# A minibinder for Treponema RecX, replacement by replacement

The starting design is a 63-residue minibinder that lays two helices against the regulatory protein RecX from Treponema, or possibly one domain of it. All structures and outcomes here come from computation, and no statement about binding rests on experiment.

Target sequence: MQDEDSSSANVNPFSIADICSTSSDLVKIINSEGVSFVTRPDYFDEDDFDGLVGECGCPISDESLEALLNAVRIYEAECTASAYLYRAEHSRFQLELKLKKKGFLAFEINPALDYLMGIGLLDDERFARAWLNTRVISKKEGRNRLASELAQRGVSFKIVEDVLNEFFSEHSEEDICREALEKQLINRVDKSRLMRKMYRLGFSVSTVNICLEGLENITDSF

Starting binder: MSDDERAAAYAEAKRAYRAEVFRLLMEYGRAESPEDKQLVYGLYERTRDRFRAEWPEYADSDD

Here is the predicted structure of the unmutated complex.
């Protein structure tokens, strides 16, 4: 009688019984025990998905098992990232950090985030605009600070430049600087300390000096 | 150990390894939460890495 020890392990738990497509480019891969795994054909390298399809009804090969596992992990990274994006806009960089903290590796993260960018759910420019609109409601900061904060969140310099140019075409940095400056003048600080504070808030020296000239006729000498 | 004895030991270890991998992947497919899936996948990775470390001369030879 043939010994089934290695064959029965291959035949029973991971013989692929069916592969079903959905309308969303998802596939559901169902093994001989009725357990399902969901992923996308695009998460398989080259011909690996077709190889998996060709093994239906047979014990899964080691190559197809590894390809399946990799694909389902990428899909899990996608689902995790999608849950974050459903709650709020994120930059790609922010999601990379969150997924790494969850235990995903770069080769699992990158295809998932590429897919989300391709369908428009992940968009760094949309993130930058949303972040900027929220930030300027709560804080009066200049261009240089806002650029630095967006860059720290992983937004490319090209996108930062475009978003800030658009924003300041509709909003006066000088007016924002004046509002910030008026708050600082309550405490009667010297000019050197004032200039350092305004620089940290992101305003150029020339912008601050213009705003100071406009206020000197109203405020006391310091 | 002879080449034949080493190969027989590998074949036996491979069967045990595949059985454990299949068990872990069944748990992965049945897990309902992302946290549980991540935990089970980590166990699979460690199992795979230990097996490969014990049998380095057989990496990529399972064709």
């Amino acid at each position: 009688m043939q010994d089934e020890d290695s064959s029965s392990a291959n035949v029973n738990p991971f013989s692929i019984a069916d592969i079903c497509s959905t309308s969303s480019d998802l596939v559901k891969i169902i093994n001989s025990e009725g357990v399902s795994f969901v992923t996308r054909p695009d998460y398989f390298d080259e011909d690996d998905f077709d190889g998996l399809v060709g093994e239906c009804g047979c014990p899964i090969s080691d190559e197809s098992l590894e390809a399946l596992l990799n694909a389902v992990r990428i899909y899990e990274a996608e689902c995790t990232a999608s849950a974050y994006l459903y709650r709020a806009e994120h930059s790609r960089f922010q999601l990379e950090l969150k997924l790494k903290k969850k235990g995903f590796l770069a080769f699992e993260i990158n295809p998932a985030l590429d897919y989300l960018m391709g369908i428009g759910l992940l968009d760094d420019e949309r993130f930058a605009r949303a972040w900027l609109n929220t930030r300027v409601i709560s804080k009066k900061e200049g261009r240089n600070r806002l650029a630095s904060e967006l860059a720290q969140r992983g937004v490319s310099f090209k996108i930062v430049e475009d978003v800030l140019n658009e924003f300041f075409s509709e909003h006066s940095e000088e007016d924002i600087c004046r509002e910030a400056l008026e708050k600082q003048l309550i405490n009667r600080v010297d000019k050197s300390r004032l200039m350092r504070k305004m620089y940290r808030l992101g305003f150029s020296v020339s912008t601050v000096n213009i705003c100071l000239e406009g206020l000197e006729n109203i405020t006391d000498s310091f | 150990m002879s080449d034949d004895e080493r190969a027989a030991a590998y074949a036996e270890a491979k069967r045990a390894y595949r059985a454990e991998v299949f068990r872990l992947l069944m748990e992965y497919g049945r897990a309902e939460s992302p946290e549980d899936k991540q935990l089970v996948y980590g166990l699979y990775e460690r199992t795979r890495d230990r097996f490969r470390a014990e049998w380095p001369e057989y990496a990529d030879s399972d064709d």

On the binder's first helix, Phe22 and Leu25 cover a hydrophobic patch formed by target Pro13, Phe14, Leu65 and Leu69, while Tyr28 lies against target Val72 and Arg73. The second helix brings Gln38 and Tyr41 to that same arginine, and Tyr44 to target Leu69. Binder Lys14 and Arg18 form salt bridges with target Asp62, as binder Arg52 does with target Glu66.

## Design 1: M26R

With M26R, on the first helix, the modelled interaction gets stronger. The methionine simply rests against target Glu33 and Val35. Arginine forms a salt bridge with Glu33, touches Phe14 and hydrogen-bonds to the backbone of target Asn12 and Pro13. A long, positive hydrogen-bond donor seems well suited to this polar edge, and the replacement is kept.

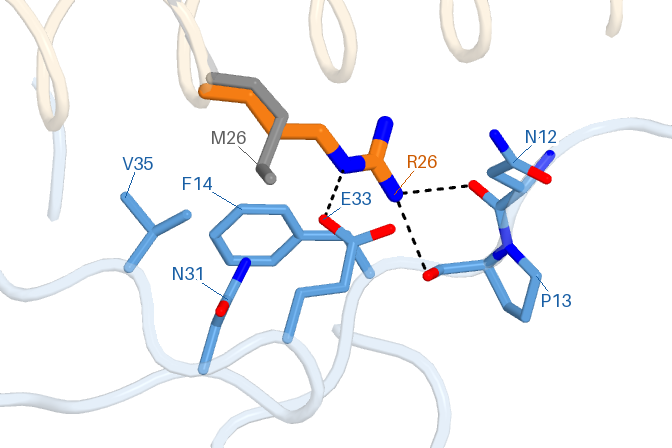
M26R, with the old side chain in gray, the new one in orange, and target residues including Asn12, Pro13 and Glu33 in blue. Throughout, dashed lines are the polar contacts of just the one model drawn; only those that persist from model to model count as bonds in the text.

## Design 2: E45R

E45R, on the second helix, ranks better than the best design so far. The glutamate sits close to target Glu108, another negative charge, whereas arginine leans on target Leu105. It forms no salt bridge, so relief of repulsion is the likely benefit. Nearby, binder Tyr28 gains a hydrogen bond to target Arg73, and binder Gln38 loses one to the backbone of target Lys102. Arg45 is carried forward.

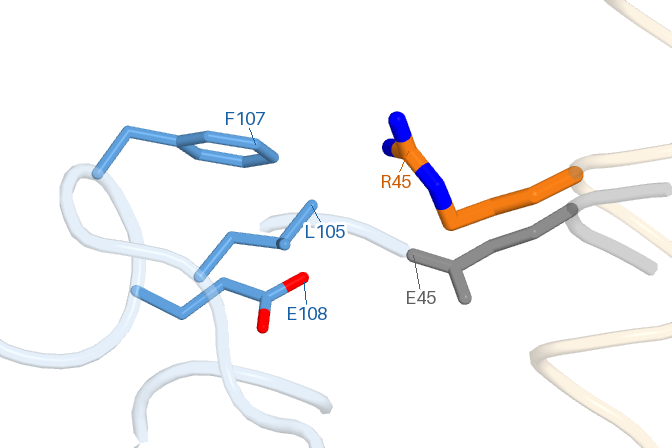
E45R beside target Leu105, Phe107 and Glu108.

## Design 3: Y28L and Y41I

Combining Y28L and Y41I, one on each helix, makes the design rank far worse, with no reliable placement on the target. Binder Tyr28 had covered target Phe37, Val72 and Arg73, and binder Tyr41 had covered Leu69, Arg73 and Glu108. They also hydrogen-bonded to Arg73 and Glu108, respectively. The smaller aliphatic side chains offer neither ring nor hydroxyl, though this design cannot tell us which replacement matters more. Both tyrosines stay.

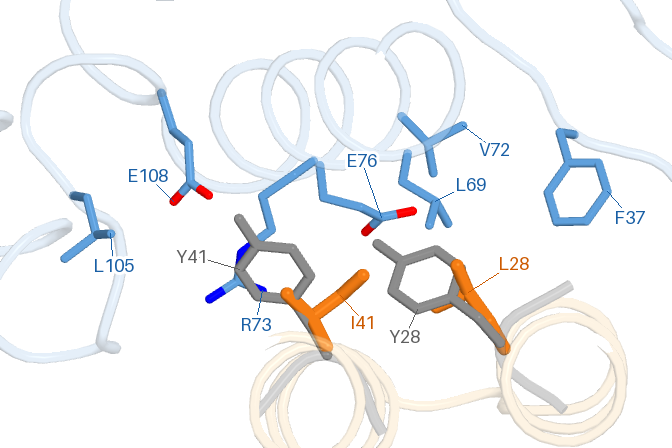
Y28L and Y41I among target Phe37, Leu69, Val72, Arg73 and Glu108.

## Design 4: Y41Q

The modelled interaction becomes much weaker with Y41Q alone, and the binder's position is uncertain. Glutamine can hydrogen-bond, but it is shorter than tyrosine and has no broad face to lay against target Leu69 and Arg73. Polarity alone is apparently not enough here, so Tyr41 remains.

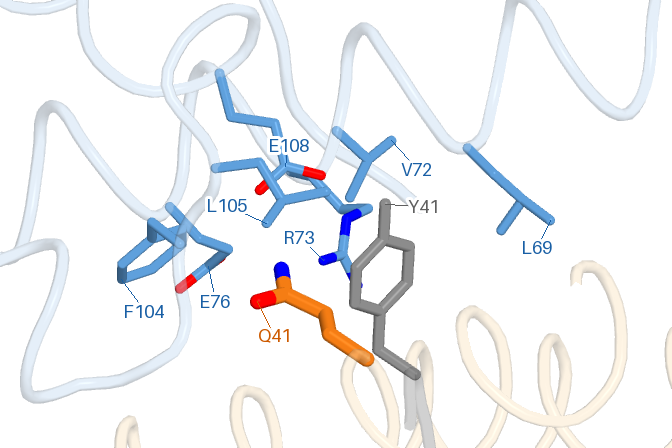
Y41Q with target Leu69, Arg73 and Glu108.

## Design 5: V21T and Q38M

Together, V21T and Q38M strengthen the modelled interaction. On the first helix, valine sits against target Leu65, which threonine only grazes. On the second, methionine gives up glutamine's hydrogen bonds to target Arg73 and the Gly103 backbone, and instead nestles against Arg73, Gly103 and Phe104.

Binder Phe22, Arg26 and Tyr28 also extend their packing, while binder Tyr41 and Arg45 lose some. A flexible nonpolar side chain plausibly suits the surface near target Phe104, but neither replacement is tested alone, so neither can take the credit. Both are kept.

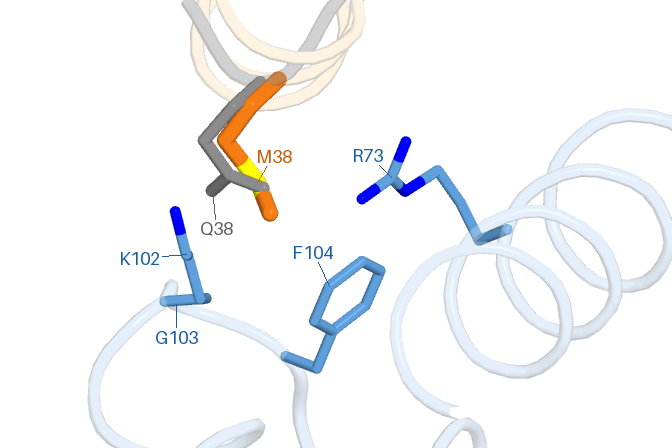
Q38M against target Arg73, Gly103 and Phe104.

## Design 6: R15K

R15K leaves the ranking essentially unchanged. The arginine, on the first helix, only brushes target Val11, and lysine has no consistent partner. With the charge preserved and so little contact at stake, the tolerance makes sense. The best design so far retains Arg15.

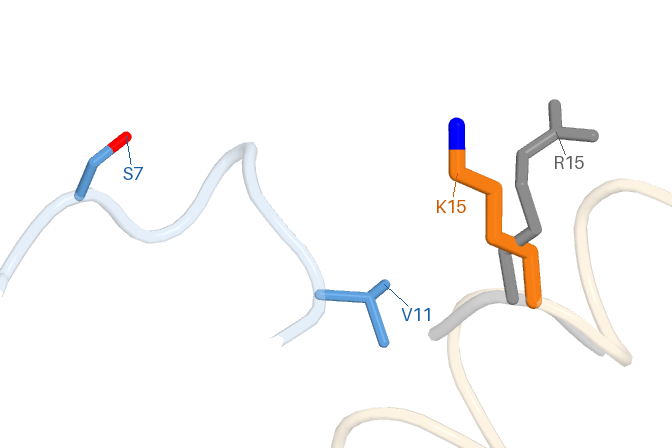
R15K near target Ser7 and Val11.

## Design 7: Y28H

Introducing Y28H ranks far worse and leaves no trustworthy docked arrangement. Binder Tyr28 now spans target Phe37, Leu69, Val72 and Arg73, and hydrogen-bonds to the arginine. Histidine keeps a ring, but one probably too small and polar to do the same work. It is discarded.

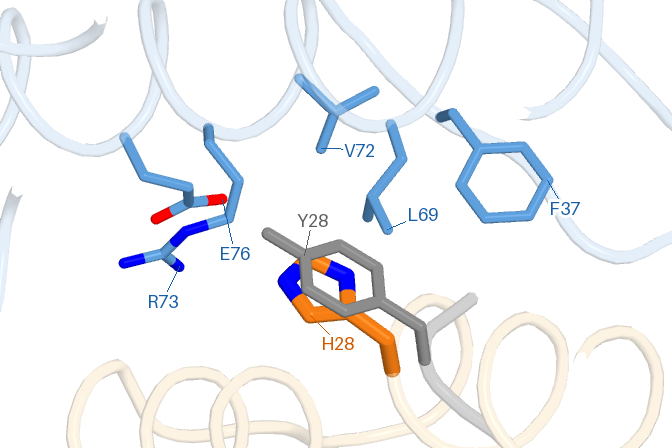
Y28H facing target Phe37, Leu69, Val72 and Arg73.

## Design 8: R45E

R45E restores the original glutamate, and the modelled interaction weakens sharply, to the point that the binder cannot be placed reliably. Arg45 hardly reaches target Leu105, so little packing is lost. Renewed repulsion from target Glu108 would fit design 2, although the contacts do not explain so large a drop. The arginine stays.

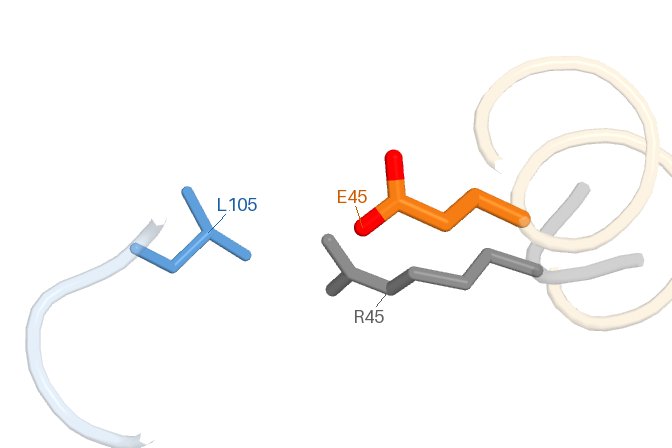
R45E next to target Leu105.

## Design 9: L25E

The design carrying L25E ranks far worse, and no convincing complex emerges. Binder Leu25 sits amid target Phe14, Phe37, Leu65 and Leu69. A carboxylate there would have to shed water with no positive partner to compensate, which probably explains the result. Leucine is retained.

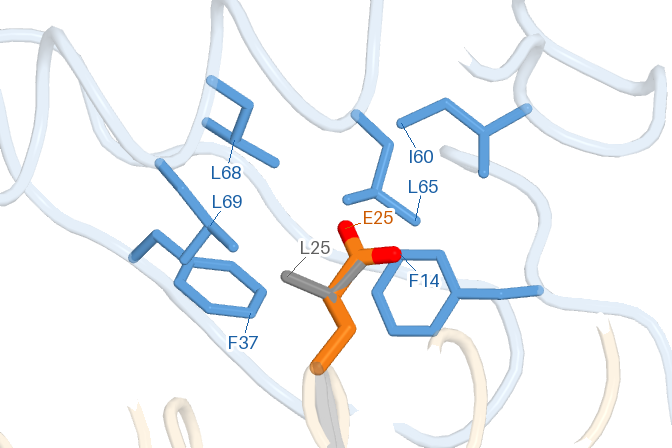
L25E laid onto the earlier design's pose, among target Phe14, Phe37, Leu65 and Leu69.

## Design 10: Y28L

On its own, Y28L gives a much weaker modelled interaction, again without a dependable pose. Leucine is hydrophobic, but lacks tyrosine's flat face and cannot hydrogen-bond to target Arg73. Taken with the histidine result, this suggests that the site wants ring size and hydroxyl reach together, though their roles are not separated. Tyr28 stays.

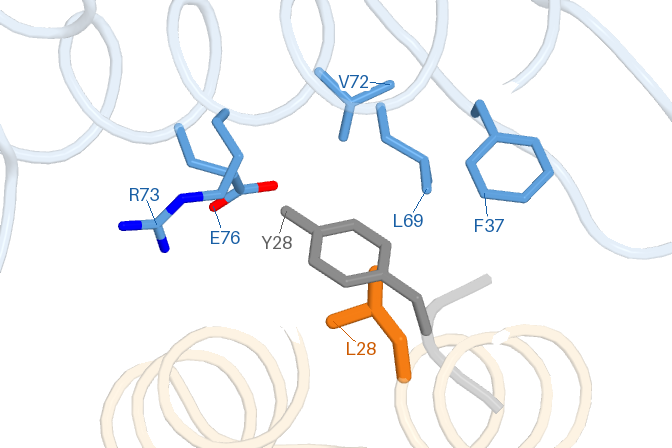
Y28L with target Phe37, Leu69, Val72 and Arg73.

## Design 11: A19P

Placing proline in the first helix, through A19P, ranks far worse. Alanine's contact with target Val11 disappears, as does that of binder Phe22. Proline cannot donate a backbone hydrogen bond and may distort the helix that carries much of the interface. Ala19 is left in place.

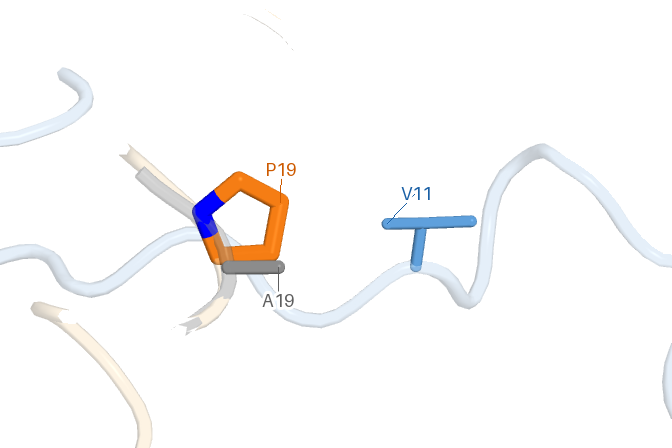
A19P beside target Val11.

## Design 12: K37N

After K37N, on the second helix, the modelled interaction is far weaker and the docking is uncertain. The lysine only skims target Arg73 and Glu76, so direct contacts do not account for this. Losing a positive charge near Glu76, or asparagine's poorer fit in helices, might contribute. Lys37 remains.

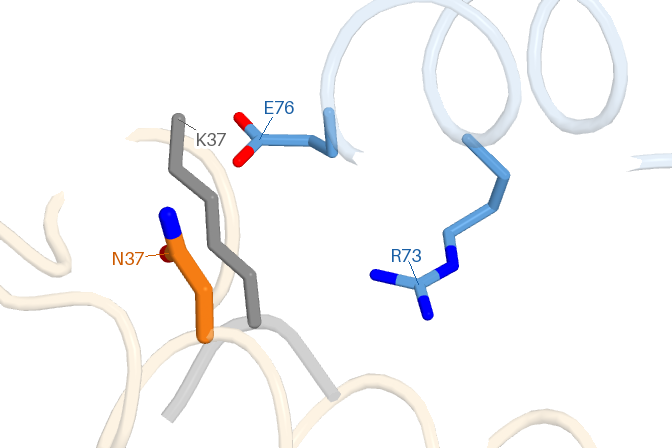
K37N near target Arg73 and Glu76.

## Design 13: Y44R

Y44R ranks far worse than the best design so far. The tyrosine, on the second helix, covers target Leu65 and Leu69. Arginine keeps Leu69 and forms a salt bridge with target Glu66, but binder Arg52 loses its own bridge to that glutamate, and binder Tyr28 comes off Leu69. Despite small packing gains elsewhere, the design seems to sacrifice hydrophobic cover merely to relocate an ion pair. It is dropped.

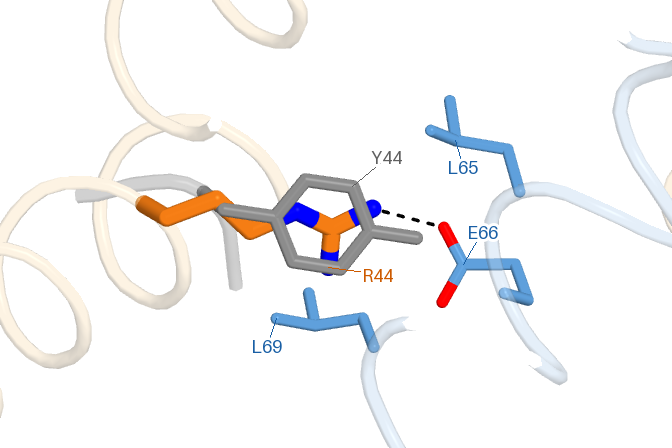
Y44R with target Leu65, Glu66 and Leu69.

## Design 14: K14A

Shortening a first-helix lysine with K14A weakens the modelled interaction. The salt bridge to target Asp62 goes, alanine makes no lasting contact, and binder Phe22 slips off target Val11. The bridge appears useful even with binder Arg18 serving the same aspartate, so Lys14 is kept.

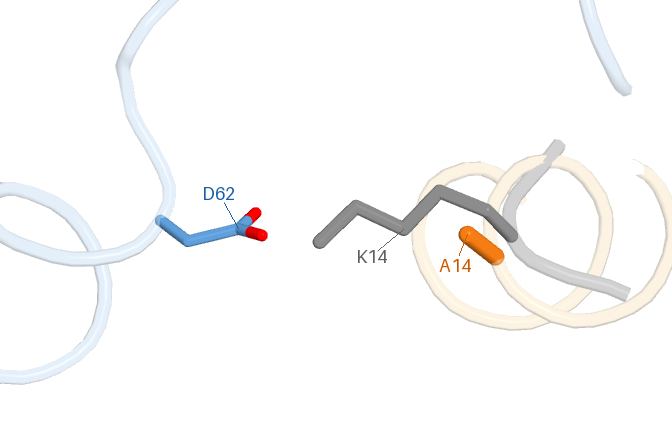
K14A opposite target Asp62.

## Design 15: R26Y

With R26Y the design ranks far worse. Tyrosine lies against target Glu33 and Val35, much as methionine did, forfeiting arginine's salt bridge and its hydrogen bonds to the backbone of target Asn12 and Pro13. Binder Arg30 also loses its bridge to Glu33. Bulk seems a poor substitute for arginine's polar contacts, and Arg26 stays.

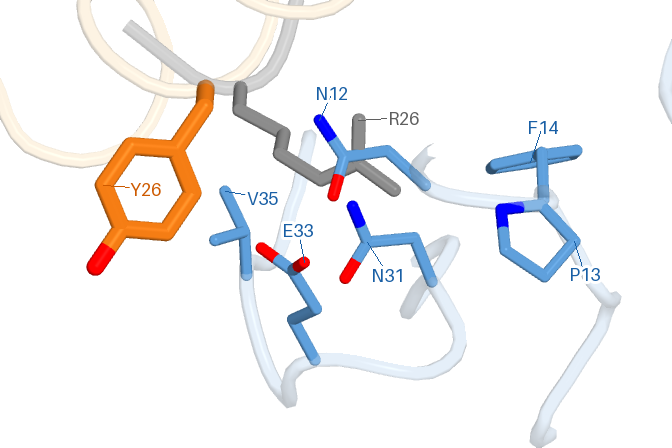
R26Y among target Asn12, Pro13, Glu33 and Val35.

## What the predictions favor on RecX

The best design overall is design 5, which carries V21T, M26R, Q38M and E45R. It ranks far better than the start, and its interface is predicted with confidence.

Final binder: MSDDERAAAYAEAKRAYRAETFRLLREYGRAESPEDKMLVYGLYRRTRDRFRAEWPEYADSDD

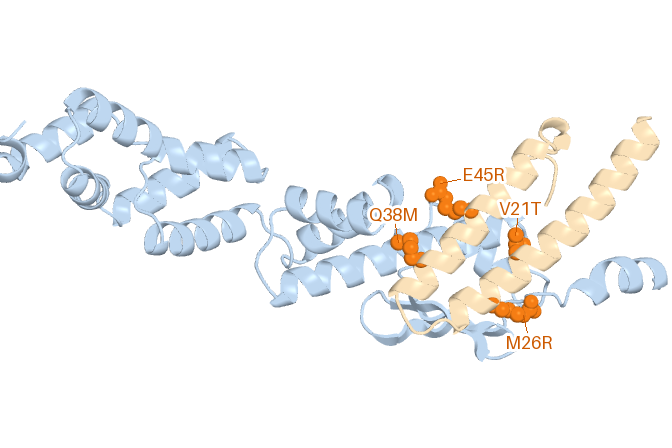
The whole final complex, with the target in pale blue, the binder in pale orange and side chains that differ from the start as orange spheres.

The predictions favor a hydrophobic centre, with binder Phe22, Leu25 and Tyr44 covering target Phe14, Phe37, Leu65 and Leu69. Next to it, tyrosines at binder positions 28 and 41 lay their rings against target Arg73 and hydrogen-bond to Arg73 and Glu108, respectively. Binder Met38 fits near target Phe104, though its benefit is seen only together with Thr21.

Around the rim, they favor positive side chains on the binder: Lys14 and Arg18 at target Asp62, Arg26 and Arg30 at Glu33, and Arg48 and Arg52 at Glu66. Binder Arg26 also reaches the target's backbone, and Lys37 and Arg45 are preferred to the alternatives tried despite little direct contact.

The predictions argue against charge in the hydrophobic centre, an acid near target Glu108, smaller substitutes for binder Tyr28 or Tyr41, proline within the first helix, and giving up the rim's salt bridges.